Designing a minibinder for a CdvA-like coiled-coil protein

The target is the CdvA-like coiled-coil domain-containing protein from a Sulfolobales archaeon.

Target sequence: MPRELTPLEQLQLMIPGYRGYKVKDLVWQDDMLVRRYMIDRLENANSNFSKMMSEIARRNPFDERLRALDDLTSRIRELISGINSAQSGGVDVYARWKIHAEQLEQIYEYDLKLVGLASQVERASIERNLDAANQALEELRRLWQDRAKLFYPPELAQ

Starting binder sequence: SKEEESDKAKIDAIAEVFRKAGVDGVAWAAAYFEGNKEELRSKSLDEVREFVSDRIEELKKEIEKKESQ

Co-folded model of the target and the binder:
Amino acid sequence: MPRELTPLEQLQLMIPGYRGYKVKDLVWQDDMLVRRYMIDRLENANSNFSKMMSEIARRNPFDERLRALDDLTSRIRELISGINSAQSGGVDVYARWKIHAEQLEQIYEYDLKLVGLASQVERASIERNLDAANQALEELRRLWQDRAKLFYPPELAQ
Amino acid sequence: SKEEESDKAKIDAIAEVFRKAGVDGVAWAAAYFEGNKEELRSKSLDEVREFVSDRIEELKKEIEKKESQ
Repeated sequence: MPRELTPLEQLQLMIPGYRGYKVKDLVWQDDMLVRRYMIDRLENANSNFSKMMSEIARRNPFDERLRALDDLTSRIRELISGINSAQSGGVDVYARWKIHAEQLEQIYEYDLKLVGLASQVERASIERNLDAANQALEELRRLWQDRAKLFYPPELAQ
Repeated sequence: SKEEESDKAKIDAIAEVFRKAGVDGVAWAAAYFEGNKEELRSKSLDEVREFVSDRIEELKKEIEKKESQ
């Protein structure tokens, strides 16, 4: 059987240029690549949901989905803004603390989950599936908030 | 639309290649297609399968080469 792709290989497949935080001087570039990928997926999703809102409003401005779509697009925009403006402090600490191979694998799995959730939000927008979008977005928002913890060793977080 | 149906067929082809490599789910294939849309829209289904398979093999070779050093 051909072997399966590792989490690192899956990230490299989806994000050209991603090195896996293995090059000290380029760690911030890998962080930026992950952020850019997520933002691109979310911007596409917002574009799709905005088009859906316009179509629905033209047919029936009292359609109950309009409030749900307005809330959804607002939350997507908030997350985009948060990802865009987040400080690289956790990544800067990571660069100073020299992360072991085991920790890198955990970071890869976490980033892969983030990238996958952003892709799921975009897919849901293409399929016009608000429930799937809401579920993926809420999980994505939650995991994004906790991402910095991966770059700060537990022993030193005290 | 006709373009959407063509895109879907290519996404399904990518998903088949991904599945063999342990990348599960149409969402991943769709995301890959969106990130490579301009190149992949110009290709036939067989060319899409080959393009993706070649990329996956490149990634495997890079990792195996590094591990053997």

All structures and binding outcomes here are computed predictions rather than measurements.

1. Problem: What is the expected effect of the binder substitutions Ala21Lys, Ala31Lys and Glu64Ile together? Solution: They are expected to diminish binding, so the starting design remains the baseline. There, Ala21 rests against target Leu5, Ala31 grazes target Met14, Tyr37 and Ser119, and Glu64 forms a salt bridge with target Arg3. Isoleucine cannot make that bridge, and lysines may be awkward in partly nonpolar surroundings, but the variant cannot be placed reliably and the cause stays open.

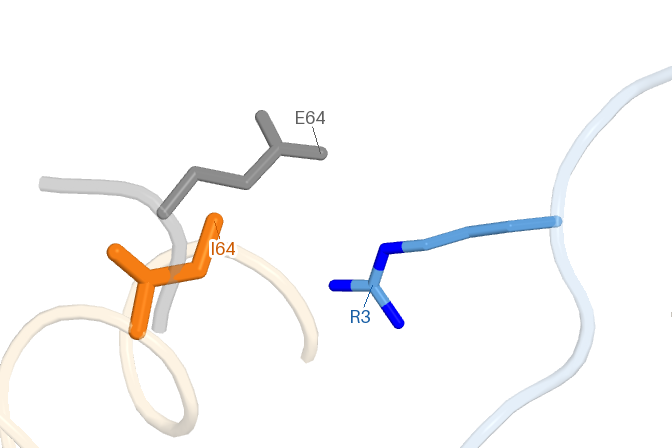
Glu64Ile near target Arg3, with the variant laid onto the earlier design's pose; in close-ups the old side chain is gray, the new one orange and target residues blue. Each close-up shows one of several predicted models, with close polar atoms joined by dashes; the text goes by what most predictions agree on, which may be fewer bonds.

2. Problem: Does the Glu34Gln, Arg55Glu variant hold onto the target as well as the baseline? Solution: No, it is predicted to hold on less well and is dropped. Glu34, in binder helix 2, lies near the like-charged target Glu122, while Arg55 in helix 3 only brushes target Gln12 and Leu13. Neutralizing position 34 sounds helpful, but with no dependable model of the new complex, the contacts cannot explain the loss.

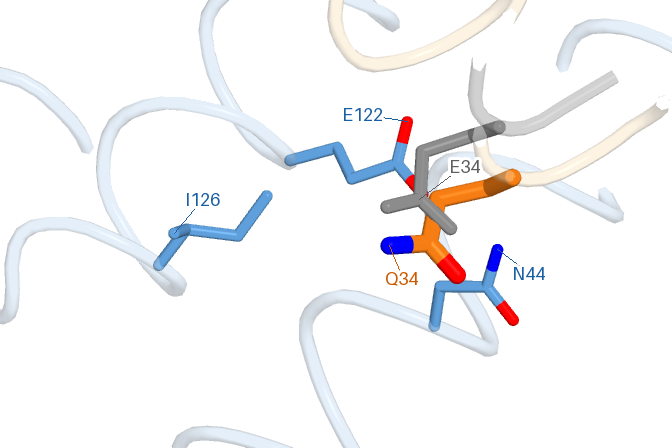
Glu34Gln with target Asn44, Glu122 and Ile126.

3. Problem: Can the Ala21Trp, Glu64Asp variant out-bind the baseline? Solution: Yes, it is predicted to, and it becomes the baseline. Trp21, in binder helix 1, keeps alanine's backbone hydrogen bond and side-chain contact with target Leu5 and also reaches target Arg3. The shorter Asp64 loses the Arg3 salt bridge, while binder Lys60 trades a hydrogen bond to the Arg3 backbone for a salt bridge with target Glu9. The ring's extra coverage may help, though neither substitution is tested alone.

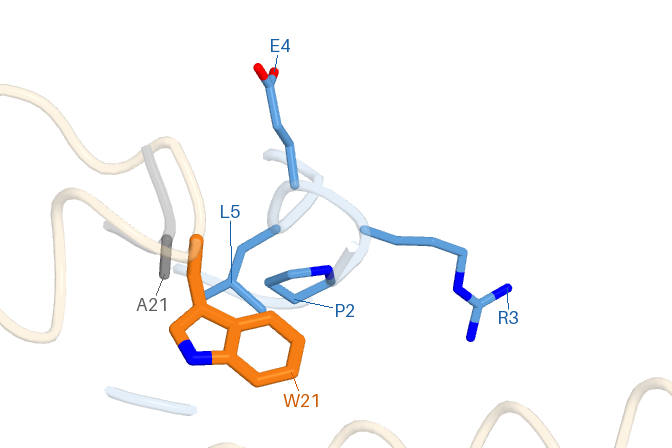
Ala21Trp with target Pro2, Arg3, Glu4 and Leu5.

4. Problem: Should Glu34Arg be prioritized when choosing binders to make? Solution: No, predicted binding falls, and the baseline stays. Glu34 now touches target Glu122 and Ile126 and forms a salt bridge with target Arg123. Arginine might complement Glu122, but it would also put a positive charge near Arg123. That is a plausible cost, although the variant's position on the target is uncertain.

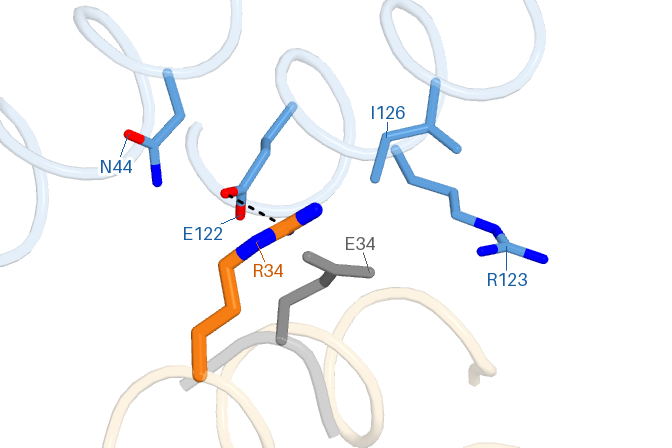
Glu34Arg with target Asn44, Glu122, Arg123 and Ile126.

5. Problem: How are Leu59Phe and Asp64His expected to affect binding? Solution: They are expected to diminish it greatly and are discarded. Leu59, in binder helix 3, nestles against target Glu9, Gln12 and Leu13, whereas Asp64 has no lasting partner. No trustworthy arrangement emerges for the variant. A rigid ring may fit poorly in the leucine's place, but the histidine could also contribute.

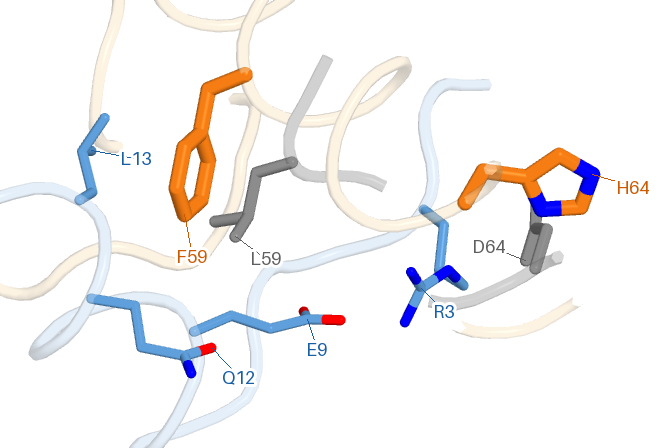
Leu59Phe and Asp64His with target Arg3, Glu9, Gln12 and Leu13.

6. Problem: Does the Glu34Ile, Leu59Tyr variant grip the target as well as before? Solution: No, its predicted grip is far weaker, and the baseline stands. Isoleucine removes the charge that pairs with target Arg123, and tyrosine puts another ring where leucine meets target Gln12 and Leu13. The new contacts cannot be modelled reliably. Suspicion of aromatics at position 59 grows, without proof.

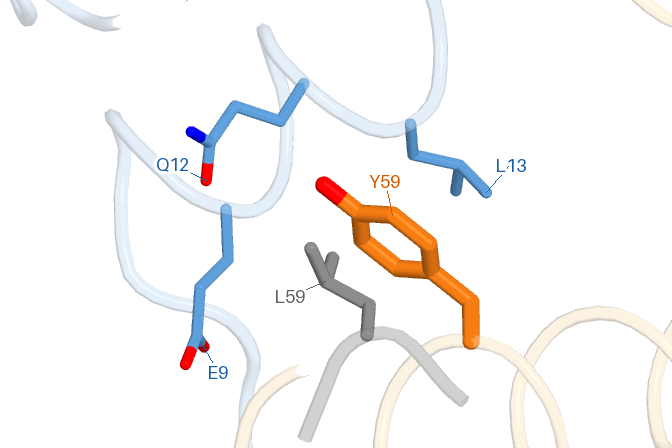
Leu59Tyr with target Glu9, Gln12 and Leu13.

7. Problem: Can Trp28Met bind more tightly than the baseline? Solution: Yes, the prediction is that it can, and it is carried forward. Trp28, in binder helix 2, covers target Met14, Leu112, Val115 and Gly116, while methionine touches only Met14 and Val115. However, binder Phe18 now reaches target Met14, and binder Ala27 meets target Ser119 and Gln120. A slimmer, flexible nonpolar side chain probably lets its neighbors settle closer.

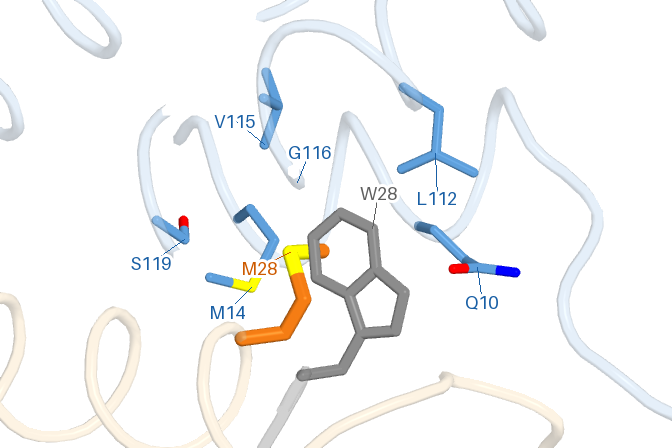
Trp28Met with target Gln10, Met14, Leu112, Val115, Gly116 and Ser119.

8. Problem: Does Lys60Tyr deserve priority? Solution: Not particularly; predicted binding is about the same, and the baseline is kept. Lys60, in binder helix 3, touches target Leu5 and forms a salt bridge with target Glu9, but sits near the positive target Arg3. Tyrosine gives up Leu5 and Glu9 and lies against Arg3. Relief from repulsion may offset the lost contacts.

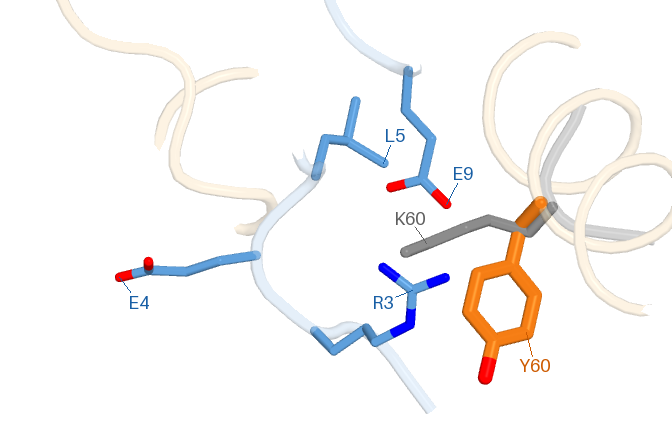
Lys60Tyr with target Arg3, Glu4, Leu5 and Glu9.

9. Problem: What effect should we expect from Ala30Gln? Solution: It is expected to enhance binding and joins the baseline. Ala30, in binder helix 2, scarcely reaches target Arg123. Glutamine hydrogen-bonds to that arginine and leans on target Ile126. Its length and neutral amide seem well suited to a spot where charged and nonpolar side chains lie together.

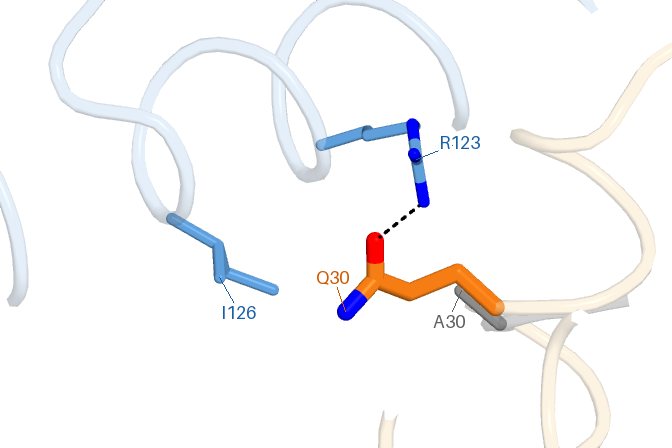
Ala30Gln with target Arg123 and Ile126.

10. Problem: Does the Trp21Phe, Lys60Met variant still hold onto the target as well? Solution: Yes, and it is predicted to hold even better, making it the baseline. Phe21 preserves tryptophan's current contacts with target Pro2 and Leu5, including the backbone hydrogen bond. Met60 keeps target Leu5 and lies along target Arg3 without lysine's like charge, and binder Asp64 gains a salt bridge to Arg3. Better charge matching may explain the gain, but the substitutions cannot be credited separately.

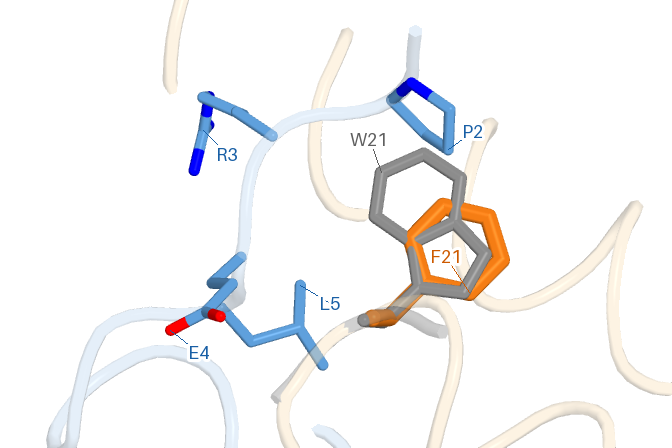
Trp21Phe with target Pro2, Arg3, Glu4 and Leu5.

11. Problem: Can Ala31Leu out-bind the baseline? Solution: No, it is predicted to fall far short and is dropped. Ala31, in binder helix 2, lightly touches target Met14, Tyr37, Arg41, Ser119 and Glu122, and the leucine variant finds no convincing placement. Those faint contacts probably mark a tight enclosure with little spare room, which also fits the loss in the variant containing Lys31.

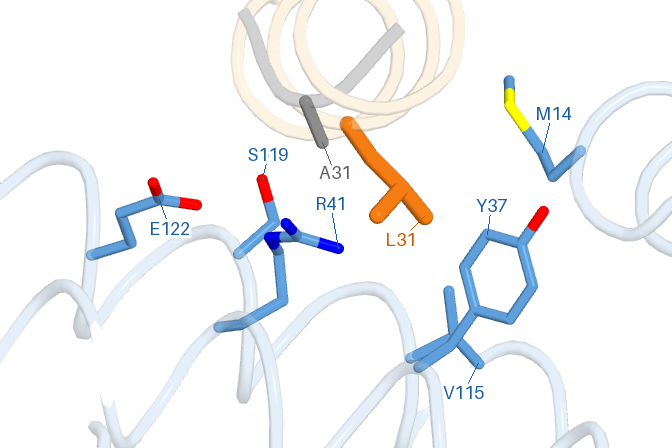
Ala31Leu with target Met14, Tyr37, Arg41, Val115, Ser119 and Glu122.

12. Problem: Should Leu45Asp move up the list of binders to make? Solution: There is no particular reason; predicted binding is essentially unchanged, so leucine stays. Neither side chain at this position in binder helix 3 makes a persistent contact with the target, which likely explains why so different a chemistry matters so little.

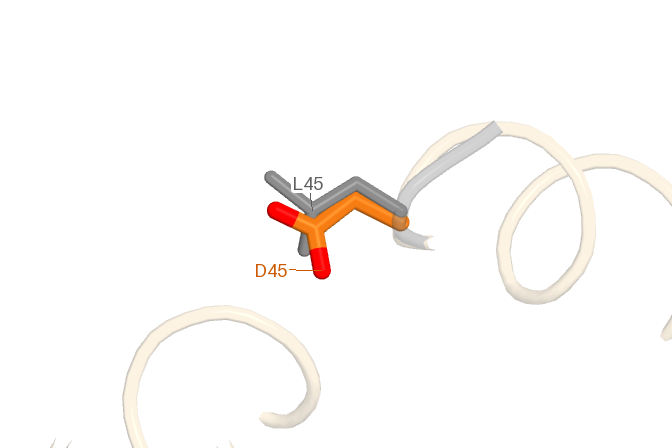
Leu45Asp, with no target residue close enough to be drawn.

13. Problem: What is Gln30Arg expected to do to binding? Solution: It is expected to diminish binding sharply, so glutamine remains. Arginine still touches target Ile126 but loses the hydrogen bond to target Arg123, and binder Met28 slips off target Val115. Replacing a hydrogen-bond acceptor with a positive group beside another arginine probably turns attraction into repulsion.

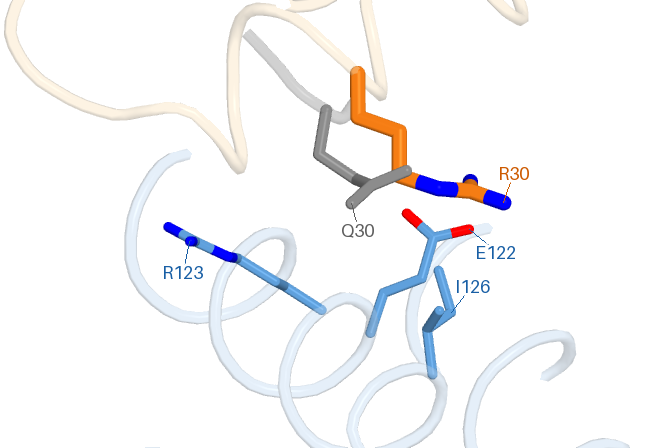
Gln30Arg with target Glu122, Arg123 and Ile126.

14. Problem: Does the Phe18Tyr, Phe21Tyr variant hold on as well as the baseline? Solution: No, its predicted hold is weaker, and both phenylalanines stay. The helix 1 rings keep their target partners, Leu13 and Met14 for position 18 and Pro2 and Leu5 for position 21. Binder Gln30 and Glu34 gain contact with target Arg123 and Ile126, respectively, but binder Tyr32 loses Leu13 and Met14, and binder Met28 loses target Val115. One or both added hydroxyls may disturb this nonpolar cluster.

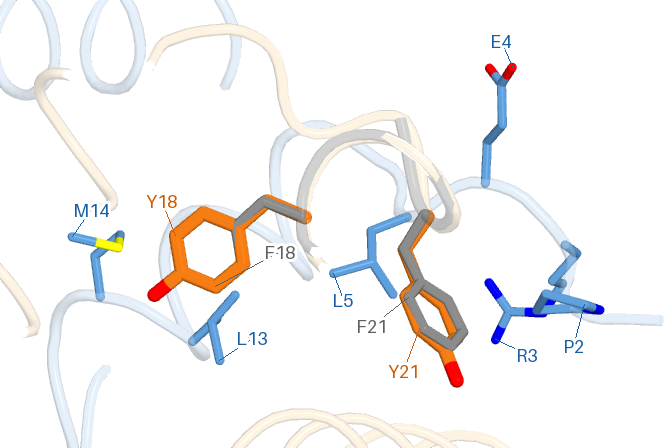
Phe21Tyr and Phe18Tyr with target Pro2, Arg3, Glu4, Leu5, Leu13 and Met14.

15. Problem: Can Ala27Met with Tyr32Phe beat the baseline? Solution: No, the pair is predicted to bind far more weakly and is set aside. Met27 keeps target Ser119 and Gln120 but loses Arg123, while Phe32 keeps target Leu13 but loses Met14. Binder Phe18 leaves Leu13 and Met14, and binder Val26 leaves Arg123, although binder Met28 and Ala31 find new contacts. This rearrangement suggests that helix 2 shifts, perhaps from added bulk at 27, though either substitution could be responsible.

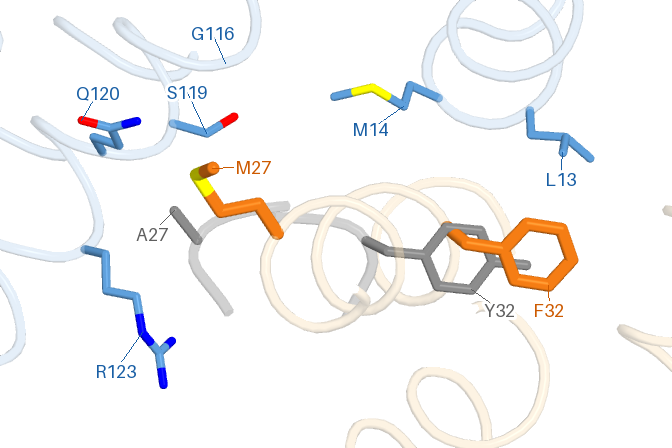
Ala27Met and Tyr32Phe with target Leu13, Met14, Gly116, Ser119, Gln120 and Arg123.

16. Problem: Should the Glu34Trp, Gly35Ala, Asp54Ser variant be prioritized? Solution: Yes, predicted binding rises, and all three enter the baseline. By now Glu34 only skims target Glu122 and Ile126, and none of the new side chains touches the target consistently. Binder Met28 exchanges target Val115 for Leu112 and Gly116, and binder Gln30 adds close contact with target Arg123. Alanine may steady helix 2 better than glycine, but direct contacts do not explain the gain.

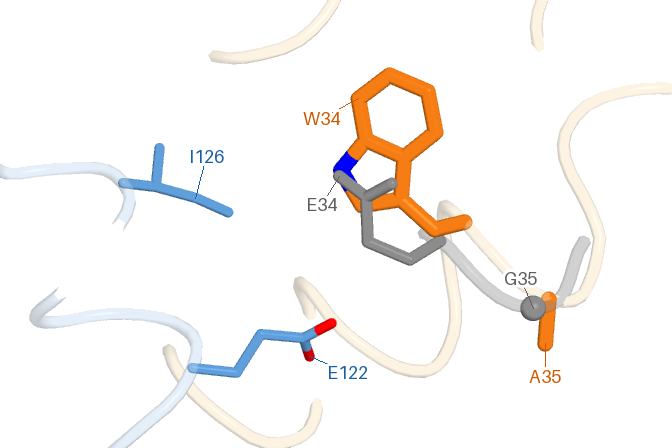
Glu34Trp and Gly35Ala with target Glu122 and Ile126.

17. Problem: What is the expected effect of Ile63Tyr? Solution: It is expected to enhance binding and is adopted. Ile63, late in binder helix 3, touches only target Glu9. Tyrosine keeps that contact and extends to target Thr6. A broad ring with a polar tip plausibly suits this polar edge of the site.

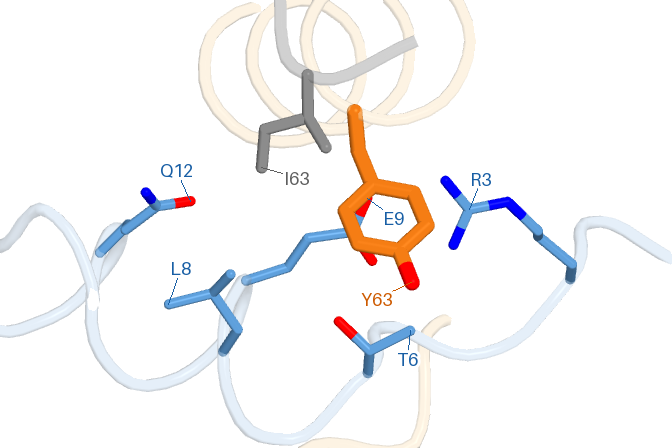
Ile63Tyr with target Arg3, Thr6, Leu8, Glu9 and Gln12.

18. Problem: Does the Met28Gln, Leu59Phe variant hold onto the target as well as before? Solution: No, it is predicted to hold far less well, and the baseline stands. Gln28 retains target Met14 but loses Leu112 and Gly116, while Phe59 meets target Gln12 and Leu13 as leucine does. Binder Phe18 also loses Met14, and binder Val23 loses target Leu5. A polar amide in a nonpolar patch and a ring at 59 are both plausible causes.

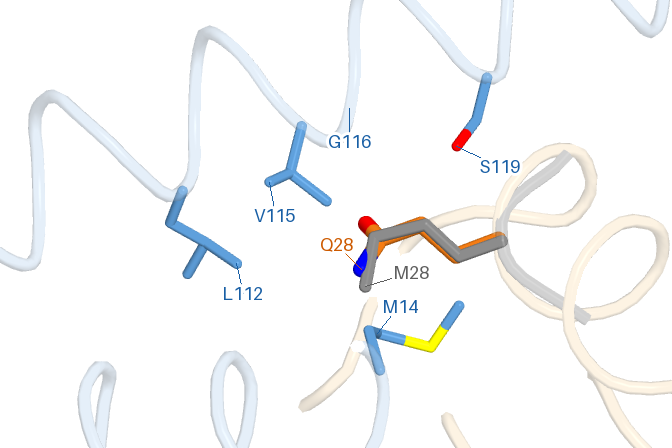
Met28Gln with target Met14, Leu112, Val115, Gly116 and Ser119.

The best design overall is variant 17, which has a confidently modelled interface and is predicted to bind far better than the start. It carries Ala21Phe, Trp28Met, Ala30Gln, Glu34Trp, Gly35Ala, Asp54Ser, Lys60Met, Ile63Tyr and Glu64Asp.

Final binder sequence: SKEEESDKAKIDAIAEVFRKFGVDGVAMAQAYFWANKEELRSKSLDEVREFVSSRIEELMKEYDKKESQ

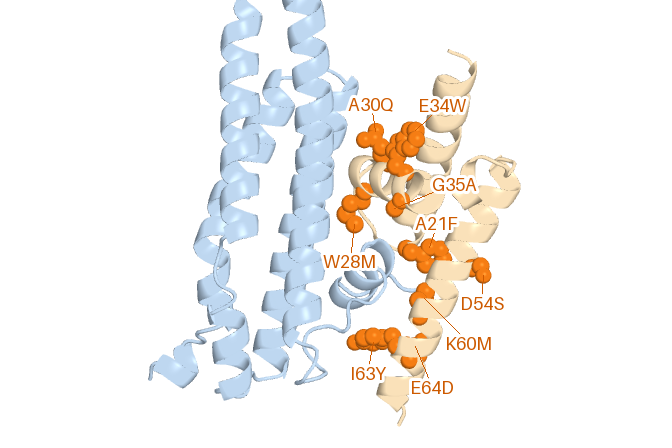
The whole final complex, with the target pale blue, the binder pale orange and side chains that differ from the start as orange spheres.

What does this target want from a binder? The predictions favor largely nonpolar cover for target Leu5, Leu13 and Met14, supplied by binder Phe18, Val23, Tyr32, Ile56, Leu59 and Met60. Binder Phe21 adds a ring against target Pro2 and a backbone hydrogen bond to Leu5. Along helix 2, they favor a flexible nonpolar Met28 against target Met14, Leu112 and Gly116, small alanines at 27 and 31, and Val26 and a neutral, hydrogen-bonding Gln30 at target Arg123. At the edge, they favor binder Tyr63 over target Thr6 and Glu9, with binder Asp64 paired to target Arg3.

The predictions most clearly disfavor leucine at binder position 31 and arginine at 30 or 34, near target Arg123. Rings at 59, tyrosines at 18 and 21, methionine at 27, phenylalanine at 32 and glutamine at 28 also appear only in variants with weaker predicted binding, but always alongside another substitution, so those warnings are less certain.